# Editing a minibinder against an L7Ae-family protein

A lone aromatic residue, a phenylalanine, sits among the leucines, alanines and charged side chains of this binding site. The target is a ribosomal L7Ae/L30e/S12e/Gadd45 family protein from Veillonella, and its partner is a 90-residue minibinder. Every structure and binding outcome here is computed, and none comes from an experiment.

Target sequence: MNEDKILNLLGLAQRAGKVISGDFIVEKAIKRKEPKLVLLAGDCAANNEKKYTQLAETHQIPFHSIANKEALGTAIGKEVRVVVAVLDDGFAKAILKEIDR

Starting binder: PPSEEELGARIYRRLSRAFPGAPRSDKARAARRGGRVLREARATRDQAERYLDRQIELIEEKELPPEVFPGLLETAVAEAREQERRERRR

Co-folded model of the target and the binder:
């Protein structure tokens, strides 16, 4: 896993308008099956981890825990972020490939 | 005006030149989606070449994989359309 490359790809996806973030926004999108990938901060609270694990499994959306809240927020030019979602298939596949390396 | 197939073939050639080591399936998929994006935007041949030049240059500069090309292209086209709309507003 190359975490720096994953965060760089996430930032570019955000600049391309292919990322949403925030607890309420991402949960709503998952229920509509809109995300192609969900990324959860590795330092999130246990209740957040359980929530998004169940949501992603229920709606059959790939999800992974990476980095931390500060890193995720910084990667997309925002404050601390517990969860982000990638809406574009190409960006999601590129990130998943880096996760699986 | 170029067809979706012609645009896709052109994109594939450009991606193949830029990413010789990337899997053919990744480049082909990106090229097909990219061709559709440009066709739906009704890009002229000249506009299509300018979009391709800019997005390939960006991908090469940032060392990005070809999979991200169509998403970047979609955004570039959408931004150009929005700019045109603002310039024509009364």
């Amino acid at each position: 896993m190359n975490e720096d490359k994953i965060l760089n790809l996430l930032g570019l996806a955000q600049r391309a308008g292919k990322v949403i973030s925030g607890d309420f926004i991402v949960e709503k999108a998952i229920k509509r099956k809109e995300p192609k990938l969900v990324l959860l901060a590795g330092d999130c609270a246990a209740n957040n981890e359980k929530k998004y694990t169940q949501l992603a499994e229920t709606h059959q959306i790939p999800f992974h825990s990476i980095a931390n809240k500060e890193a995720l927020g910084t990667a997309i030019g925002k404050e601390v972020r517990v969860v982000v979602a990638v809406l574009d298939d190409g960006f999601a596949k590129a990130i998943l490939k880096e996760i699986d390396r | 005006p170029p067809s979706e197939e012609e645009l896709g073939a052109r994109i594939y050639r450009r991606l193949s030149r830029a990413f010789p080591g990337a899997p053919r399936s990744d480049k082909a998929r990106a090229a097909r989606r990219g061709g559709r994006v440009l066709r739906e935007a009704r890009a002229t041949r000249d506009q299509a070449e300018r979009y391709l030049d800019r997005q390939i240059e960006l991908i090469e500069e940032k060392e990005l994989p070809p999979e991200v090309f169509p998403g970047l292209l979609e955004t570039a086209v959408a931004e150009a359309r929005e700019q045109e709309r603002r310039e024509r507003r009364r």

That phenylalanine, target F91, meets V68 and L72 on the binder's helix 4. Binder L64, in the preceding loop, rests against target L9 and L12. Around these nonpolar contacts, helices 2 and 4 form salt bridges with target K18, D88 and K97. Each candidate is built from, and compared with, the baseline, meaning the best design so far.

## R33→K

Binder R33, in helix 2, forms a salt bridge with target D88 and lies near the like-charged target K18. With R33→K, the binder is predicted to hold the target far less firmly, and no reliable pose emerges. Lysine keeps the charge, so arginine's reach or its forked guanidinium group probably matters.

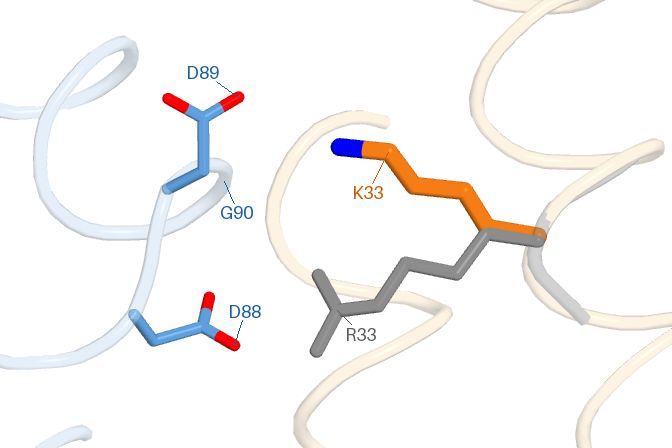
R33→K is laid onto the baseline pose near target D88, D89 and G90, with the old side chain gray, the new one orange and target residues blue. The close-ups each come from a single predicted structure, whose polar contacts are dashed; the text goes by what most predictions agree on, which may be fewer bonds.

## T75→K

Binder T75, in helix 4, touches target A16 and hydrogen-bonds to its backbone. In predicted binding, the T75→K variant is severely impaired. Its placement is uncertain, but a long cation may fit poorly beside target R15 and K18.

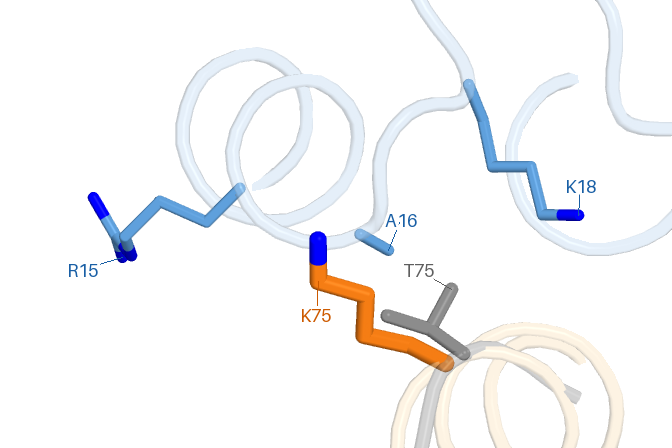
T75→K is shown with target R15, A16 and K18.

## R33→Y

This candidate puts tyrosine in place of the arginine that pairs with target D88. It is expected to lose much of its affinity, and it has no dependable pose. A neutral ring cannot form the salt bridge, which is a likely cause.

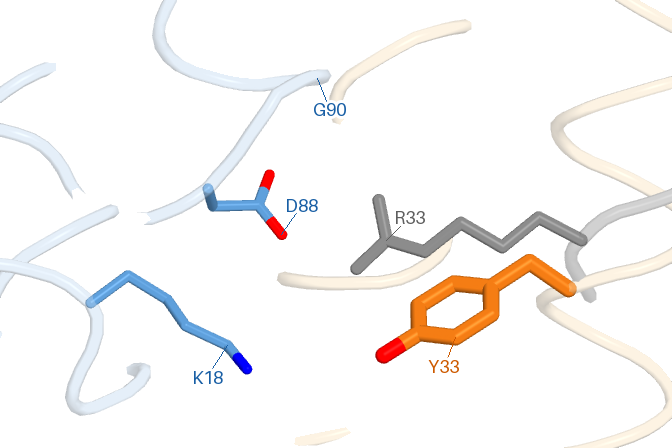
R33→Y is shown with target K18, D88 and G90.

## P65→F

Binder P65 sits in a loop and grazes target L9 and A94. With P65→F, the modelled binder holds the target less firmly. The new contacts are unclear; the ring may be too bulky, or the loop may need proline's rigidity.

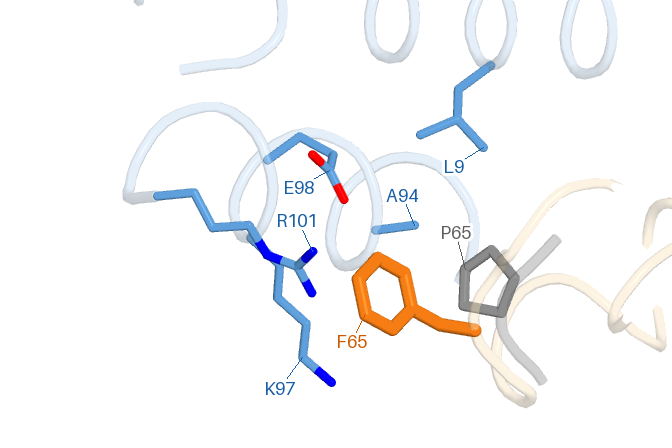
P65→F is shown with target L9, A94, K97, E98 and R101.

## E74→M and T75→V

Two neighbors in helix 4 become nonpolar: E74, which pairs with target K18 near the acidic D88, and T75, which bonds to the backbone of target A16. Computed binding is impaired, and the docking is uncertain. Neither new side chain can make the old polar interaction, but their effects cannot be separated.

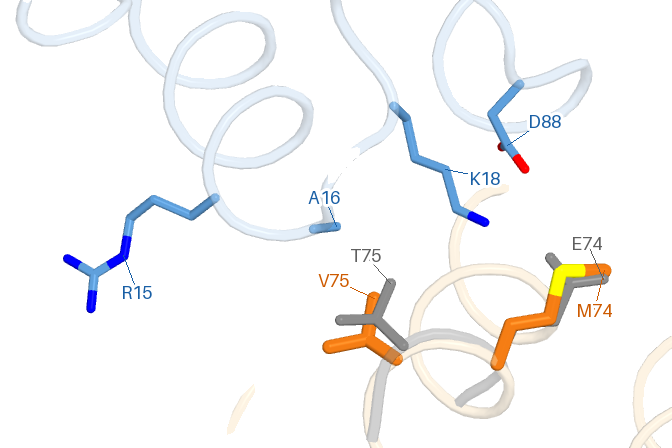
E74→M and T75→V are laid onto the baseline pose near target R15, A16, K18 and D88.

## T75→S

Serine keeps the hydroxyl of T75, the partner of target A16, and drops its methyl group. The variant is predicted to gain affinity and becomes the baseline. S75 still lies against A16, though without the backbone hydrogen bond. A small side chain seems to matter more here than that bond.

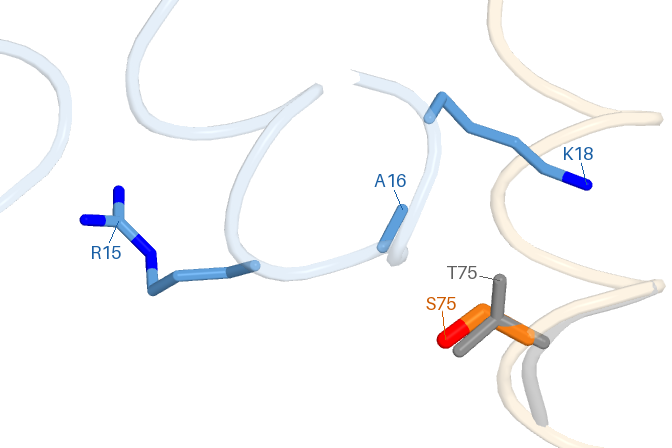
T75→S is shown with target R15, A16 and K18.

## E74→A and Q83→E

Binder E74 pairs with target K18, while Q83, farther along helix 4, has no lasting target contact. With both edits, the predicted hold is far weaker and no clear pose appears. Losing the salt bridge is the likelier cause, although neither edit is tested alone.

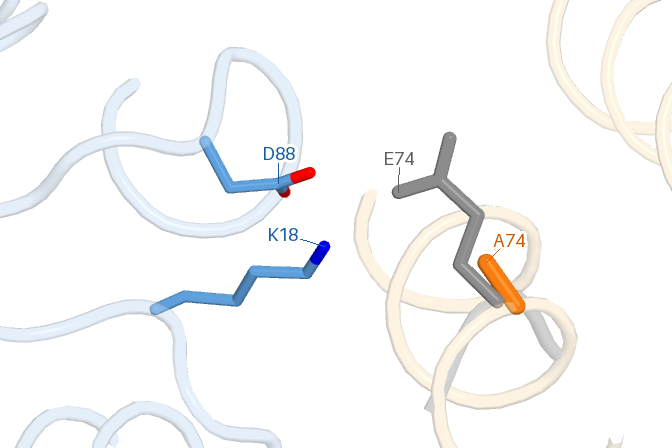
E74→A is shown with target K18 and D88.

## L64→Y and E79→K

In the baseline, loop residue L64 rests on target L12, and E79 in helix 4 makes no consistent contact. Predicted binding improves, so both edits join the baseline.

Y64 covers target L9 and L12 and hydrogen-bonds to N8, while K79 only brushes target R15. Tyrosine plausibly suits this spot because it offers a ring to the leucines and a hydroxyl to the asparagine. Removing a negative charge at binder position 79 could also contribute.

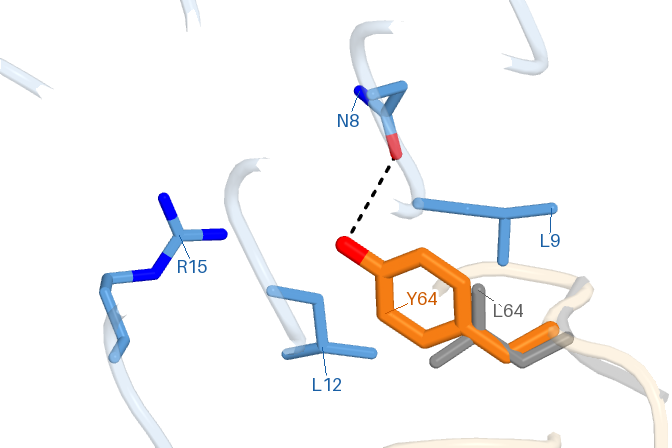
L64→Y is shown with target N8, L9, L12 and R15.

## R33→Q and Y64→L

This candidate neutralizes the partner of target D88 and restores leucine where Y64 meets target N8, L9 and L12. It is expected to lose a great deal of affinity, and it cannot be placed reliably. The edits remove the groups behind a salt bridge and a hydrogen bond, and either loss could matter.

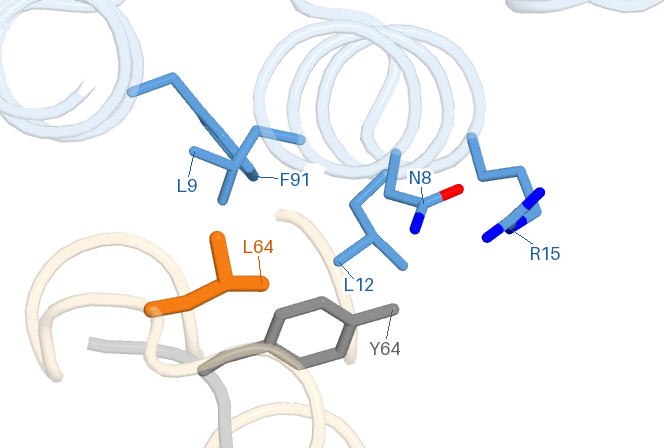
Y64→L is shown with target N8, L9, L12, R15 and F91.

## G71→A

Binder G71, in helix 4, lies just within reach of target A16, K18, D88 and F91. With G71→A, the binder is predicted to hold the target far less firmly. The added methyl presses against K18 and F91, and binder E74 no longer sits near D88. Glycine probably lets the helix approach closely, so even a small side chain can act as a wedge.

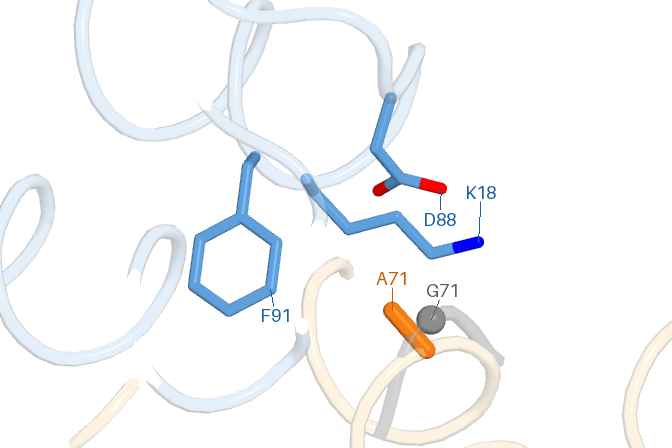
G71→A is shown with target K18, D88 and F91.

## E67→Y

Binder E67, in helix 4, lies against target G90 and forms a salt bridge with K97. Modelled binding of the E67→Y variant is badly impaired. Tyrosine contacts target K93 and A94 instead. Elsewhere, binder D26 gains a salt bridge to K93, and Y64 loses its bond to target N8. The new contacts apparently cannot make up for those lost.

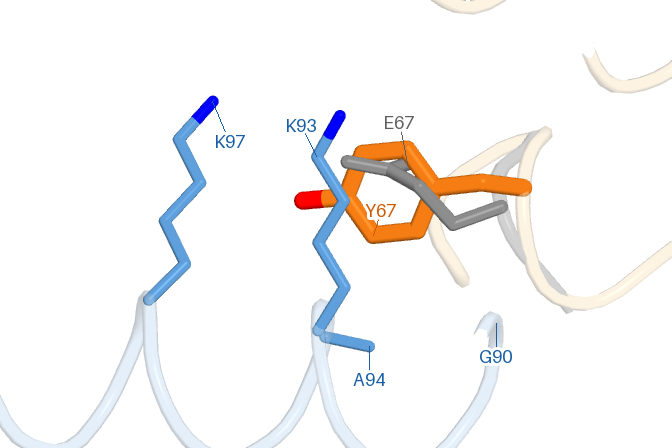
E67→Y is shown with target G90, K93, A94 and K97.

## R29→L and L72→R

Binder R29, in helix 2, sits near the like-charged target K93, and L72 nestles against target L12 and F91. The variant is predicted to lose affinity sharply, with no trustworthy pose. Putting a charge into the nonpolar patch probably outweighs any relief of repulsion, though the paired edits leave this unproven.

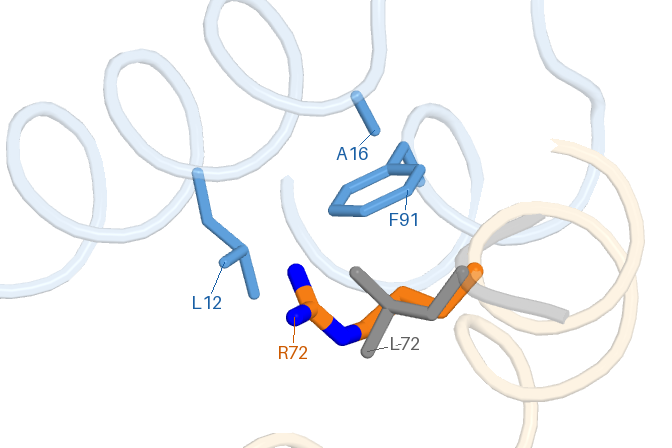
L72→R is laid onto the baseline pose near target L12, A16 and F91.

## F19→V

Binder F19 lies in a loop without persistent target contact. With F19→V, the modelled binder holds the target more firmly, and this becomes the baseline. V19 also stays off the interface, but binder P65 now settles against target A94. The effect may travel through the binder's own packing; direct contacts do not explain it.

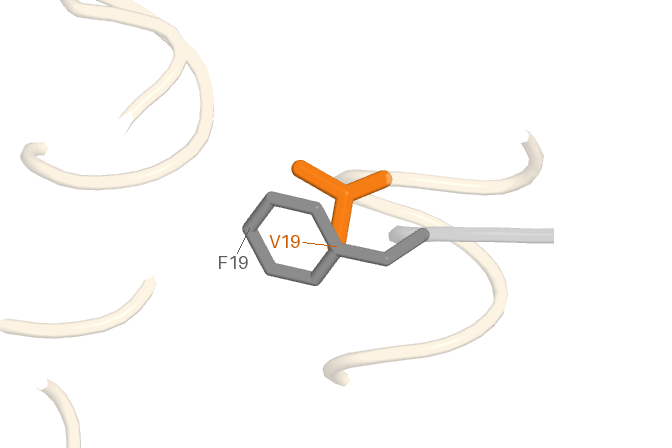
F19→V is shown with no target residue close enough to draw.

## S75→K

Lysine replaces the small serine that rests on target A16. Predicted binding is severely impaired. K75 still touches A16, so keeping that contact is not enough. Bulk, or repulsion from target R15 and K18, could be responsible.

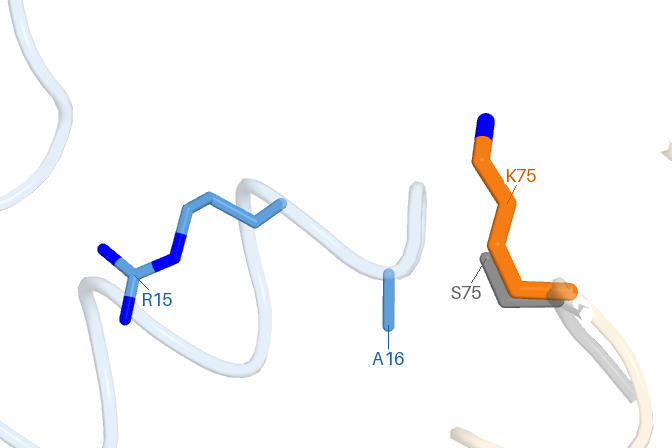
S75→K is shown with target R15 and A16.

## E74→T and K79→L

Binder E74 pairs with target K18, and K79 skims target R15. This candidate is expected to lose much of its affinity. T74 scarcely reaches K18, and L79 has no regular partner. Binder R33 also loses its salt bridge to target D88 and its proximity to K18, suggesting that the neighboring charge pairs support each other.

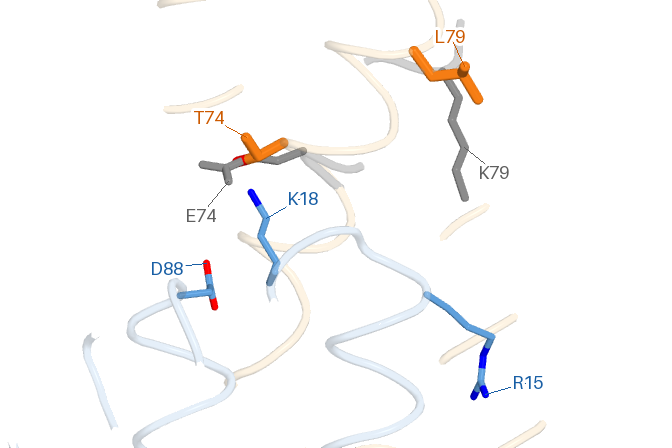
E74→T and K79→L are shown with target R15, K18 and D88.

## E67→D

This edit shortens by one methylene the acid that contacts target G90 and K97. With E67→D, the predicted hold is far weaker. D67 retains both interactions, so the contacts leave the loss unexplained. The shorter side chain may reach K97 only with poorer geometry.

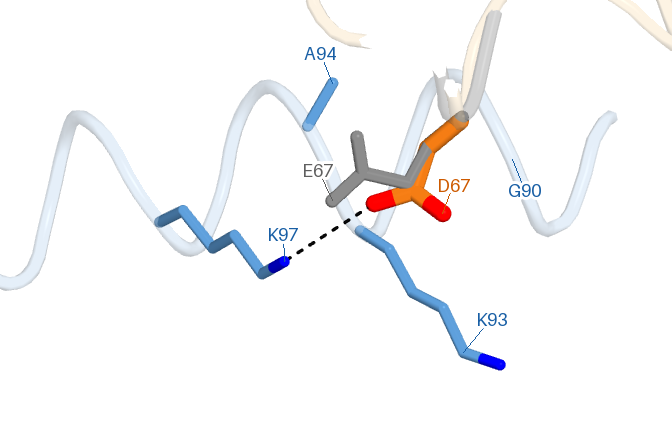
E67→D is shown with target G90, K93, A94 and K97.

## K79→L

Binder K79, in glancing contact with target R15, now changes alone. Computed binding is essentially unchanged, and the baseline keeps lysine. L79 makes no sustained contact, so the brush with R15 appears dispensable. This points to E74→T as the damaging edit in their pairing. It also hints that Y64 drives the earlier gain, although a benefit from removing E79 remains possible.

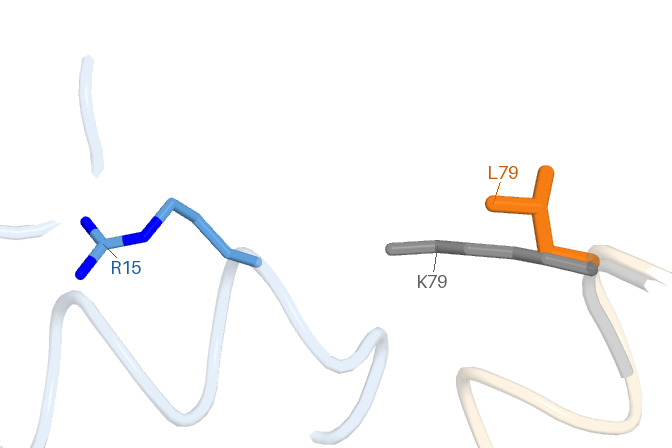
K79→L is shown with target R15.

## S75→E

Glutamate replaces the serine beside target A16. The variant is predicted to lose affinity heavily, although E75 still meets A16. Since long side chains of either charge fare badly here, limited room is a likelier explanation than the sign of the charge.

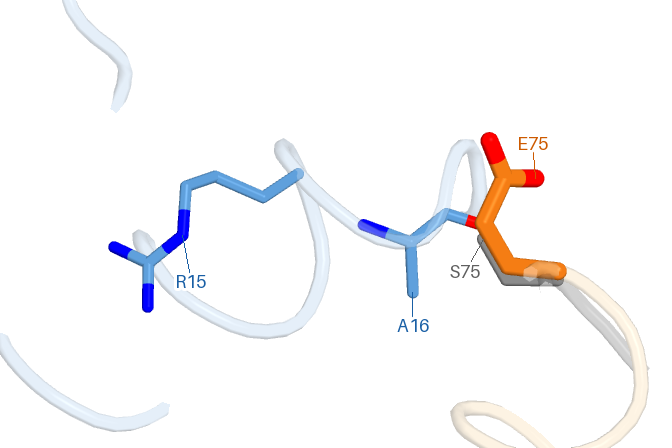
S75→E is shown with target R15 and A16.

## F19→V, L64→Y, T75→S and E79→K together

The best design carries these four edits. It is predicted to bind far better than the starting binder, and its interface is modelled with confidence.

Final binder: PPSEEELGARIYRRLSRAVPGAPRSDKARAARRGGRVLREARATRDQAERYLDRQIELIEEKEYPPEVFPGLLESAVAKAREQERRERRR

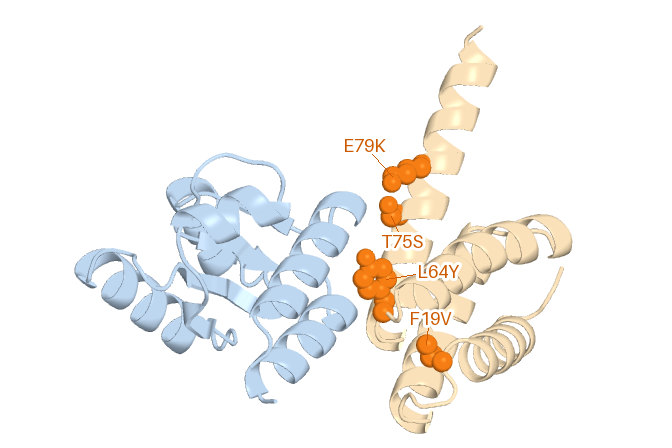
The final complex shows the target in pale blue and the binder in pale orange, with side chains that differ from the start as orange spheres.

## What this target wants from a binder

The predictions favor a close-fitting nonpolar center, with binder V68 and L72 against target F91 and binder P65 against target L9 and A94. At binder position 64, tyrosine appears to suit the target's two leucines and neighboring N8. Where helix 4 approaches the target, small residues are favored: glycine at 71 and serine at 75.

Around this center, the favored design pairs binder R33 with target D88, binder E74 with target K18, and binder D26 and E67 with target K97. Shape seems to count as well as charge, since lysine cannot stand in at 33, nor aspartate at 67. Valine at 19 appears to help indirectly, and position 79 accepts lysine or leucine.

The predictions argue against adding bulk at binder positions 65, 71 and 75, against shortening or neutralizing the side chains at 33, 67 and 74, and, less certainly, against placing a charge at 72.